The target is a Holliday junction resolvase-related domain-containing protein from Spirochaetales, possibly just one domain of it. Its binding site combines helices, a loop and strands, and the binder is a 71-residue minibinder with three helices.

Target sequence: MKIGALLSAARTGRRMKQERAEAVRRSRAVLGGQMAEKISPWLPDFPADPTEVHFLGSPVDFIAFSGAASGCVSEVLFIEVKTGASRLSPVEESLQKAVEQGRVRYTVYRPPL

Starting binder: QRYSYPRLSPEEAEAAFRRIHERLEAREAAGRLSEAEERAFLLEQGREELGIESDDDSFYQLLAEAVQAVQ

Co-folded model of the target and the binder:
């Protein structure tokens, strides 16, 4: 067995593995925004329990009702997931401002039936 | 009863949802699923892979969105 051929094959295999790993990372970066958004309820430090989270999609990614699973809502959360350099859209910013300024109402609508 | 659910690393979560997606595809290849059958299948897979159980329709939608988002 030639030692030079063995070392060359090992270097070639390692380079191929590195190139594949980089390709996977690039593919994840291109697709990561929607995936990161949708799996976020199961990730560390997500501020709500998945059983109390609702996917909304627009104008905010999620709404959560802390305590709802136990029958007592203690907090309502509007949760936007941002990855990388993504920024809030104008509508998302306007929602954030409305919530932060306390411009939130609860109401009961009874349709005329 | 509310359950505390373990949180996953991003890699673990991605892998779990990919396994669920692949099993759903394999099940669909064996025959068309009704909406009720797909719901039951996904909830069982979520329980097995994620340790999460809920009868809430919003939970099913959350789970389904995550499964669709991978691959």
């Amino acid at each position: 067995m030639k030692i030079g051929a063995l070392l060359s094959a090992a270097r070639t295999g390692r380079r191929m593995k590195q190139e594949r790993a980089e390709a996977v990372r690039r593919s994840r970066a291109v697709l990561g925004g929607q995936m990161a958004e949708k799996i976020s309820p199961w990730l560390p430090d997500f501020p709500a329990d998945p059983t109390e989270v609702h996917f909304l999609g627009s104008p905010v990614d999620f709404i959560a009702f802390s305590g709802a699973a136990s029958g007592c809502v203690s907090e309502v959360l509007f949760i936007e997931v941002k990855t990388g350099a993504s920024r809030l859209s104008p509508v998302e910013e306007s929602l954030q401002k409305a919530v932060e300024q306390g411009r939130v109402r609860y109401t009961v609508y009874r349709p005329p039936l | 009863q509310r359950y505390s659910y373990p949180r996953l690393s991003p890699e673990e979560a991605e892998a779990a949802f990919r396994r669920i997606h692949e099993r759903l595809e394999a099940r669909e290849a064996a025959g068309r699923l009704s909406e009720a059958e797909e719901r039951a299948f996904l909830l069982e897979q979520g329980r097995e892979e994620l340790g999460i159980e809920s009868d809430d329709d919003s939970f099913y939608q959350l789970l389904a969105e995550a499964v669709q988002a991978v691959q």

At the outset, the binder's first and third helices meet the target's helical stretch from M35 to W42. The third also reaches the target's strand residues V53, H54 and F62, while the binder's N-terminal loop follows the target loop from L43 to T51. All structures and binding effects described here are computed predictions, not measurements. Changes always name binder residues.

## Trial 1: F59Y

With F59Y in place, predicted binding rises. In the binder's third helix, phenylalanine rests against the target's P50 and T51. Tyrosine keeps those contacts and adds the target's W42, probably because its hydroxyl extends the ring's reach. Although binder R7 loses a hydrogen bond to the target's L43 backbone, this design becomes the running best.

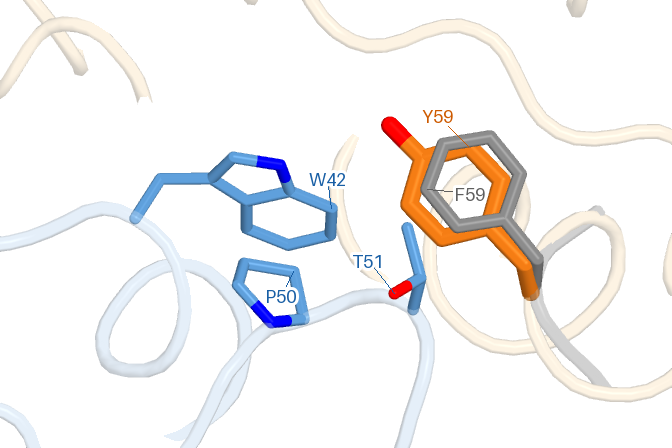
F59Y beside target W42, P50 and T51, with the old side chain gray, the new one orange and target residues blue. The close-ups each come from a single predicted structure, whose polar contacts are dashed; the description keeps to bonds found in a majority of the models.

## Trial 2: I52V

The next change is I52V, and predicted binding holds. This binder loop isoleucine lies against target P50, whereas the shorter valine only grazes target W42 and T51. The pose shifts and binder Y59 leaves target T51, apparently at little cost. The running best stays.

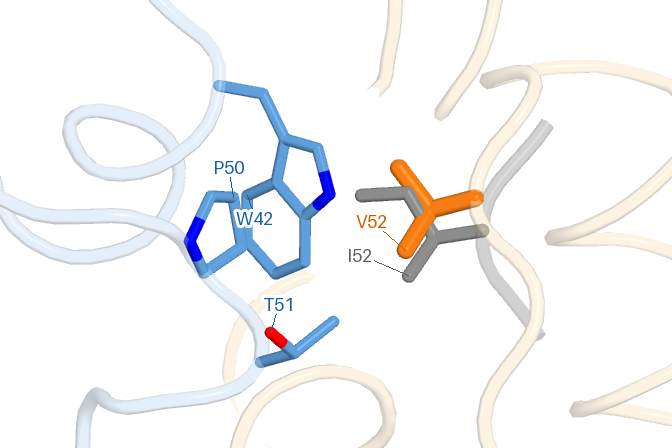
I52V with target W42, P50 and T51.

## Trial 3: Y5A+R7A+L8Y+A69V

Carrying Y5A+R7A+L8Y+A69V, the modelled complex appears less stable than the running best. Binder Y5 gives up its packing on target D49 and P50, and neither new alanine makes steady contact. Binder Y8 only brushes target P44, while V69 in the third helix adds target Q34 and M35 to its K38 contact. The pose shifts. Trimming the N-terminal side chains may be the cost, but no change is isolated, and none is kept.

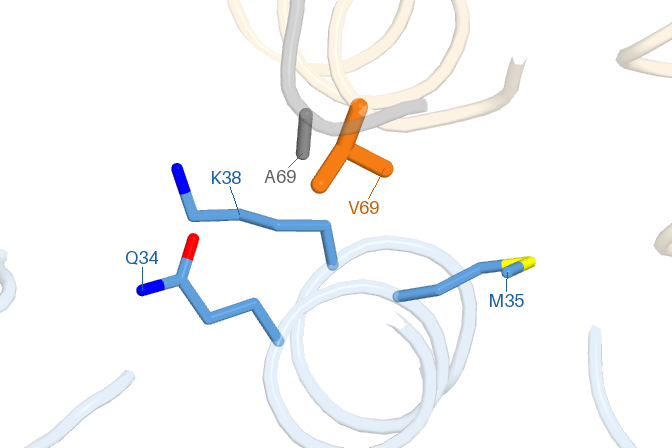
A69V with target Q34, M35 and K38.

## Trial 4: L8Y+H21L+E65N+Q68E

In the L8Y+H21L+E65N+Q68E variant, predicted recognition of the target is better. Binder position 8 goes from glancing contact to a backbone-to-backbone hydrogen bond with target W42. Nearby, binder Y3, S4 and P10 gain contacts with target D45, D49 and L43, respectively. E65N gives up a salt bridge to target K38, and binder positions 21 and 68 make no steady contact before or after.

A better-seated N-terminal segment may explain the gain, but the credit belongs to the group. All four changes enter the running best.

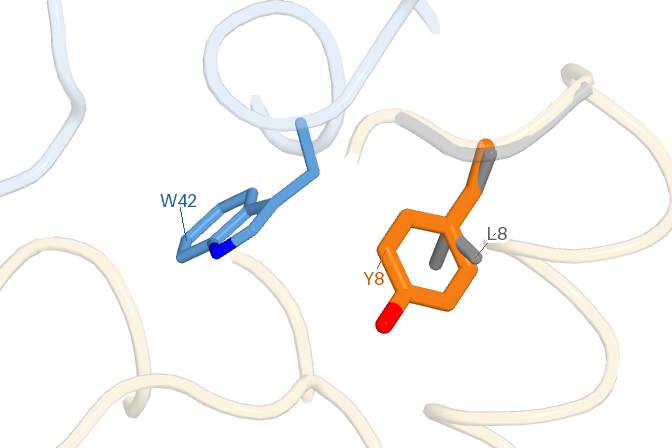
L8Y with target W42, the old binder laid onto the new pose.

## Trial 5: Q61E

Here Q61E is examined, and predicted binding is essentially unaffected. Neither side chain at this third-helix position holds a target contact. Elsewhere, binder E28 gains a salt bridge to target R11, and binder E38 and L42 reach target I3, while the binder's Y3 and S4 contacts lapse. The running best is unchanged.

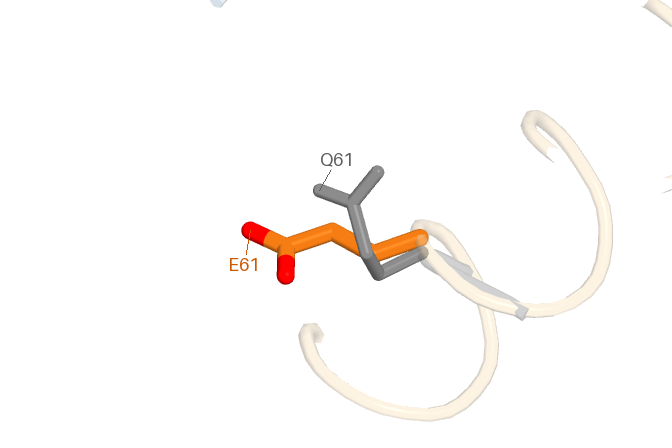
Q61E, with the old binder laid onto the new pose and no target residue close enough to draw.

## Trial 6: V70P

If V70P is introduced, the prediction for binding is severe impairment. Valine at the end of the binder's third helix lies against target M35, and with proline no reliable pose emerges. Proline lacks the backbone NH used in helical hydrogen bonding, so it may distort the helix end as well as remove a hydrophobic contact. Valine stays.

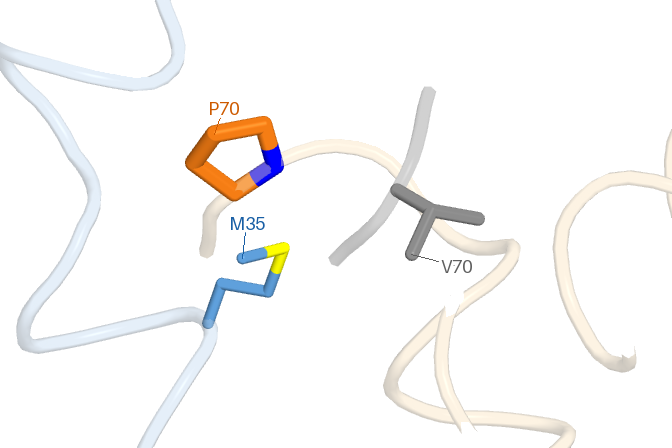
V70P with target M35, the variant laid onto the earlier design's pose.

## Trial 7: A66N

With A66N in place, predicted binding falls sharply. Alanine in the binder's third helix sits against target W42. Asparagine instead contacts target K38 and I39 and hydrogen-bonds to their backbones. The likely lesson is that new hydrogen bonds cannot pay for putting a larger, polar group into a tight hydrophobic spot. Alanine is retained.

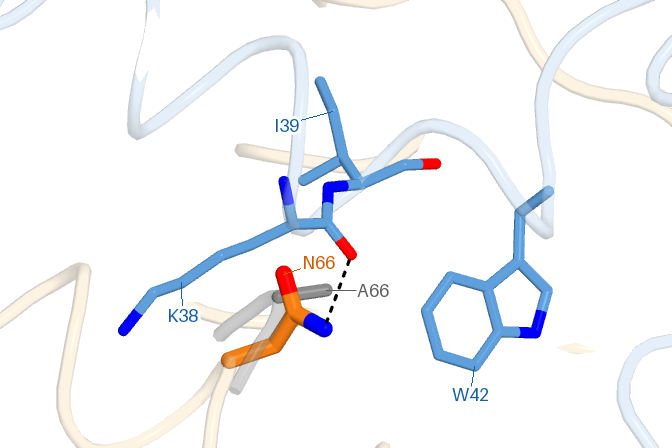
A66N with target K38, I39 and W42.

## Trial 8: R2H+L62K

For R2H+L62K, predicted binding worsens greatly, and the binder cannot be placed with confidence. Binder R2 has no steady contact to lose, but L62 nestles among the target's W42, P50, V53, F55 and F62. Burying a lysine charge in that hydrophobic patch is the likelier problem, though it is not tested alone. Both changes are dropped.

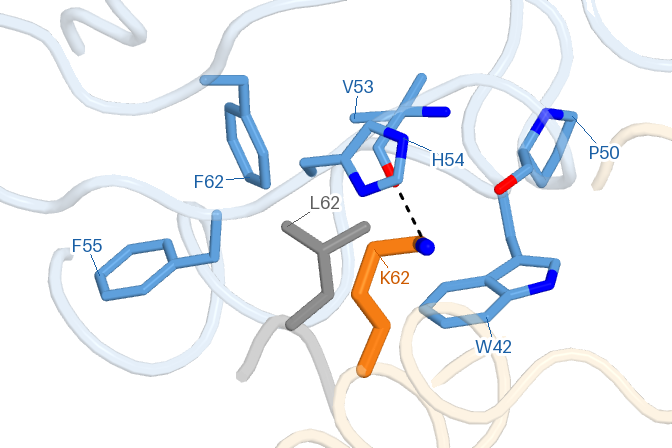
L62K with target W42, P50, V53, H54, F55 and F62.

## Trial 9: E14A+E25R+E28G+L62Q

Carrying E14A+E25R+E28G+L62Q, the modelled complex appears far less stable than the running best. Binder Q62 hydrogen-bonds to the target's V53 backbone but loses leucine's contacts with target W42, P50 and F62. In the binder's first helix, E14A removes a salt bridge to target R28 and packing on M35. Binder R25 reaches target A10, and the backbone of binder G28 bonds to target R11.

A polar residue at binder position 62 is again a suspect, though the other changes may contribute. The set is discarded.

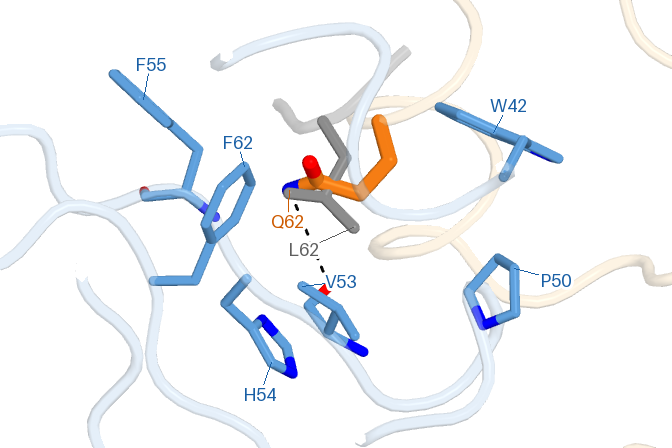
L62Q with target W42, P50, V53, H54, F55 and F62.

## Trial 10: R2P+I52V

In the R2P+I52V variant, predicted recognition is intact. Binder position 2 stays free of steady contact, and V52 again trades packing on target P50 for a light touch on W42 and T51. Both loop positions seem tolerant of these changes, but the running best stands.

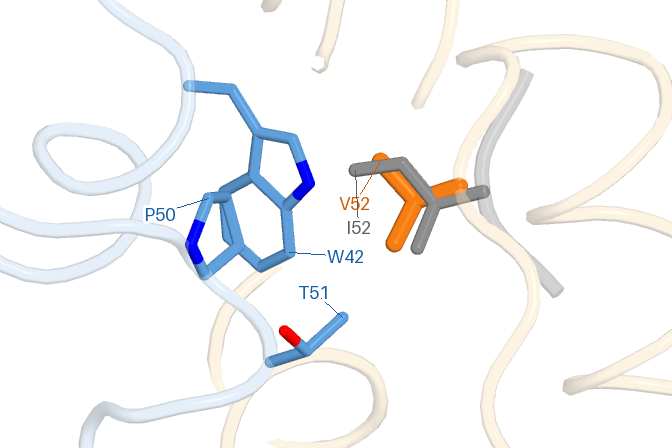
I52V with target W42, P50 and T51.

## Trial 11: Y5L+E14R+S54V+D56E

Here Y5L+E14R+S54V+D56E is examined. Predicted binding is greatly diminished, with no dependable pose. The changes remove binder Y5's ring from target D49 and P50, and reverse the charge of binder E14, which pairs with target R28. Binder S54 and D56 only skim target T51 beforehand. Lost packing and charge repulsion are both plausible causes, and nothing is carried forward.

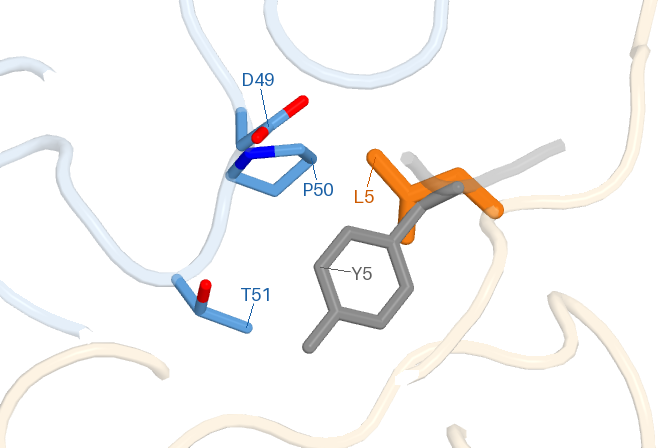
Y5L with target D49, P50 and T51, the variant laid onto the earlier design's pose.

## Trial 12: R2P+Q61E

If R2P+Q61E is introduced, the predicted verdict is little change. Neither binder position makes steady contact before or after. The binder's Y3 and S4 contacts disappear again, which suggests they contribute little. The running best remains.

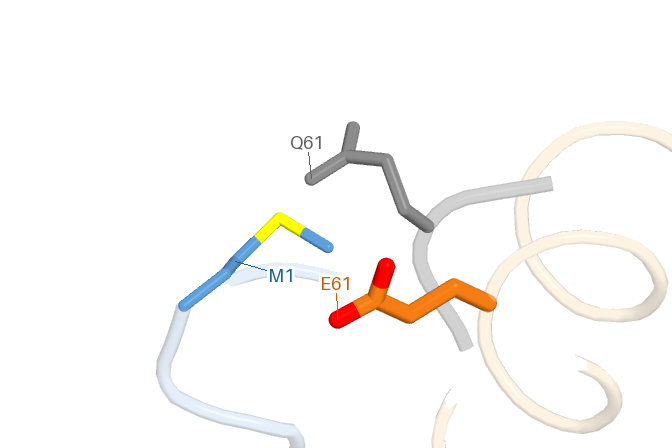
Q61E with target M1.

## Trial 13: Y59Q

With Y59Q in place, predicted binding falls steeply. Glutamine still touches target W42, P50 and T51 and even hydrogen-bonds to W42. However, the pose shifts, and binder R7 and P10 lose their packing on target P44 and L43. A flexible amide probably cannot replace the broad, rigid face that phenylalanine and tyrosine both offer. Tyrosine stays.

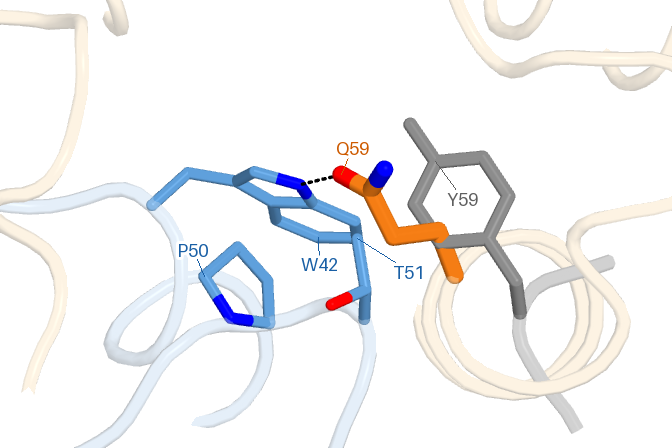
Y59Q with target W42, P50 and T51.

## Trial 14: E25R+D55R

For E25R+D55R, predicted binding improves. In the binder's first helix, E25 only grazes target K17, whereas R25 packs against target A10, despite lying near the like-charged target R14. Binder loop position 55 makes no steady contact either way, and binder L63 gains target W42.

The added packing may help, but the contacts do not fully explain the gain, and E25R also belonged to the poorly faring set in trial 9. Both changes join the running best.

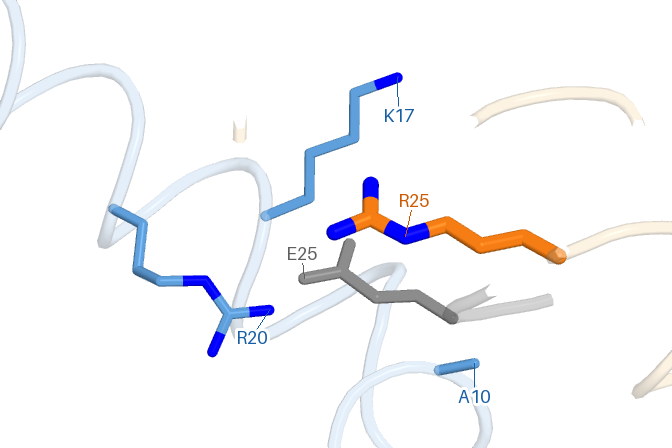
E25R with target A10, K17 and R20.

## Trial 15: A69E

Carrying A69E, the modelled complex appears much less stable than the running best. Glutamate keeps alanine's contacts with target M35 and K38 and adds a salt bridge to K38, so the contacts alone do not explain the loss. Crowding, or the cost of stripping water from a charge beside methionine, may outweigh the bridge. Alanine remains.

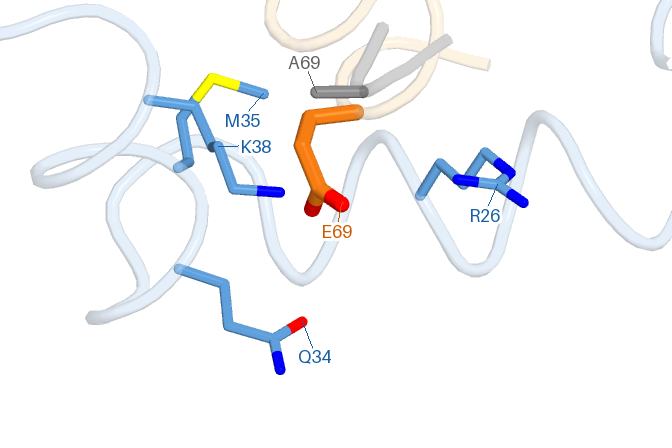
A69E with target R26, Q34, M35 and K38.

## Trial 16: Y5R+R7D+R18D+R25Q

In the Y5R+R7D+R18D+R25Q variant, predicted recognition is far poorer. In the running best, binder R7 hydrogen-bonds to the target backbone at P41, F46 and A48, whereas D7 merely brushes target P44. Binder R5 takes over the bonds to F46 and A48 but loses tyrosine's hold on target D49. Binder Q25 leaves target A10, and position 18 still makes no steady contact.

The pose shifts, and binder Y8 loses its backbone bond to target W42. Disrupted loop pairing is a likely cause, and the set is dropped.

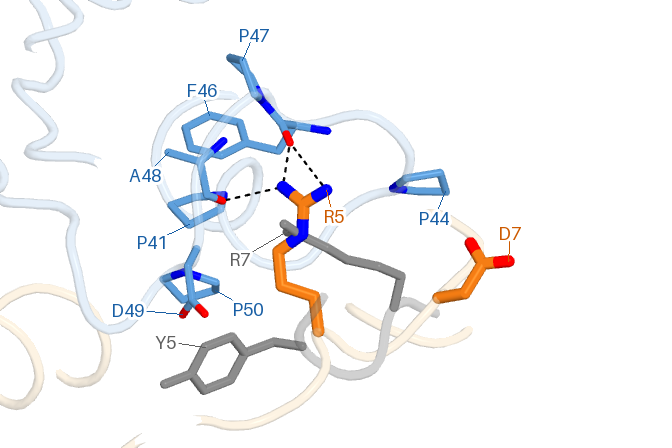
Y5R and R7D with target P41, P44 and F46 through P50.

## Trial 17: R25M+E53R+L62K+L63A

Here R25M+E53R+L62K+L63A is examined. Predicted binding is severely diminished, and no trustworthy pose is found. Lysine again replaces binder L62 at the hydrophobic patch, while L63A shortens a side chain resting on target W42. Binder R25, against target A10, and E53, which skims target T51, change too. The result fits a need for nonpolar packing around target W42 without isolating it. The running best stays.

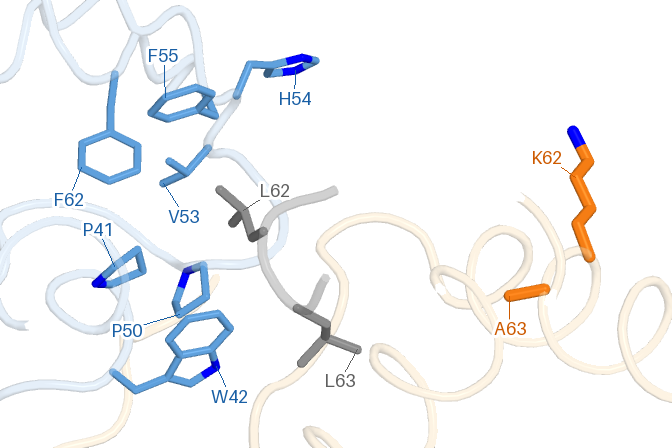
L62K and L63A with target P41, W42, P50, V53, F55 and F62, the variant laid onto the earlier design's pose.

## Trial 18: R7S+L24W+E35W+Y59N

If R7S+L24W+E35W+Y59N is introduced, the prediction is major impairment, with no credible pose. Serine is probably too short for binder R7's bonds to the target loop, and asparagine lacks binder Y59's ring against target W42 and P50. Bulky tryptophans also replace binder L24 and E35, near target L6 and I3. Any of these could contribute, and none is kept.

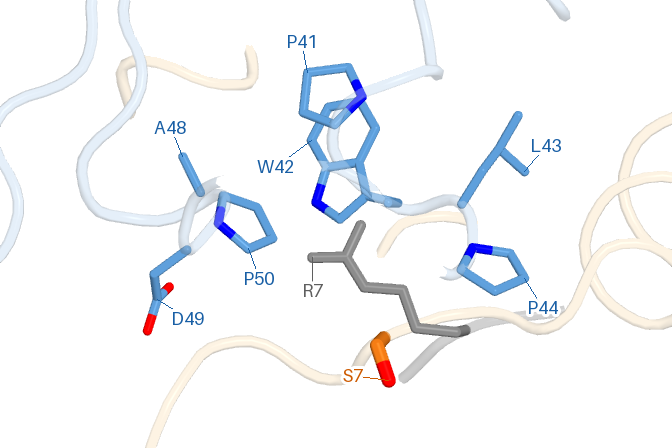
R7S with target P41, W42, L43, P44, A48, D49 and P50.

## The overall best

The best design comes from trial 14 and carries L8Y+H21L+E25R+D55R+F59Y+E65N+Q68E. Its predicted binding is far better than that of the starting binder, and its interface is modelled with confidence.

Final binder: QRYSYPRYSPEEAEAAFRRILERLRAREAAGRLSEAEERAFLLEQGREELGIESRDDSYYQLLANAVEAVQ

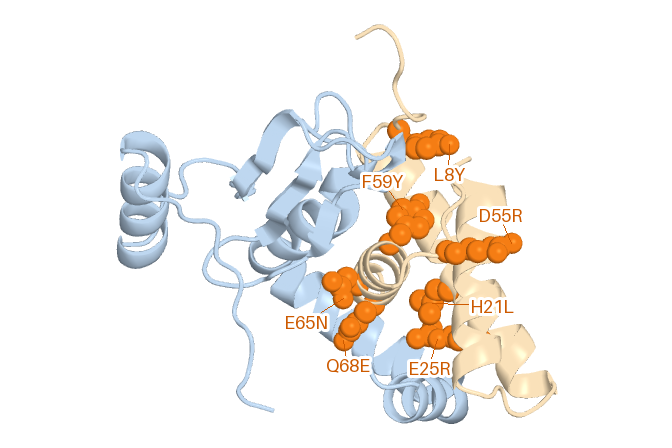
The final complex, with the target pale blue, the binder pale orange and side chains that differ from the start as orange spheres.

## What this target wants

The predictions favor hydrophobic packing around target W42, supplied by binder F17, L50, Y59, L62, L63 and A66. Binder position 59 suits an aromatic ring, with tyrosine ahead of phenylalanine and able to hydrogen-bond to target W42. Position 62 appears to need a nonpolar side chain such as leucine, although its replacements come only in groups. Alanine is favored at binder positions 66 and 69, and valine at 70 against target M35.

Along the target loop, the predictions favor keeping binder Y5 against D49 and P50, binder R7's long reach to the backbone, and binder Y8's backbone bond to W42. Binder positions 2, 52 and 61 tolerate the changes tried.

The things to avoid are proline at binder position 70, stripping the N-terminal loop of its contacting side chains, and polar or charged groups in the closely packed face of the third helix. On that face, predicted binding falls even when such a group gains a hydrogen bond or salt bridge.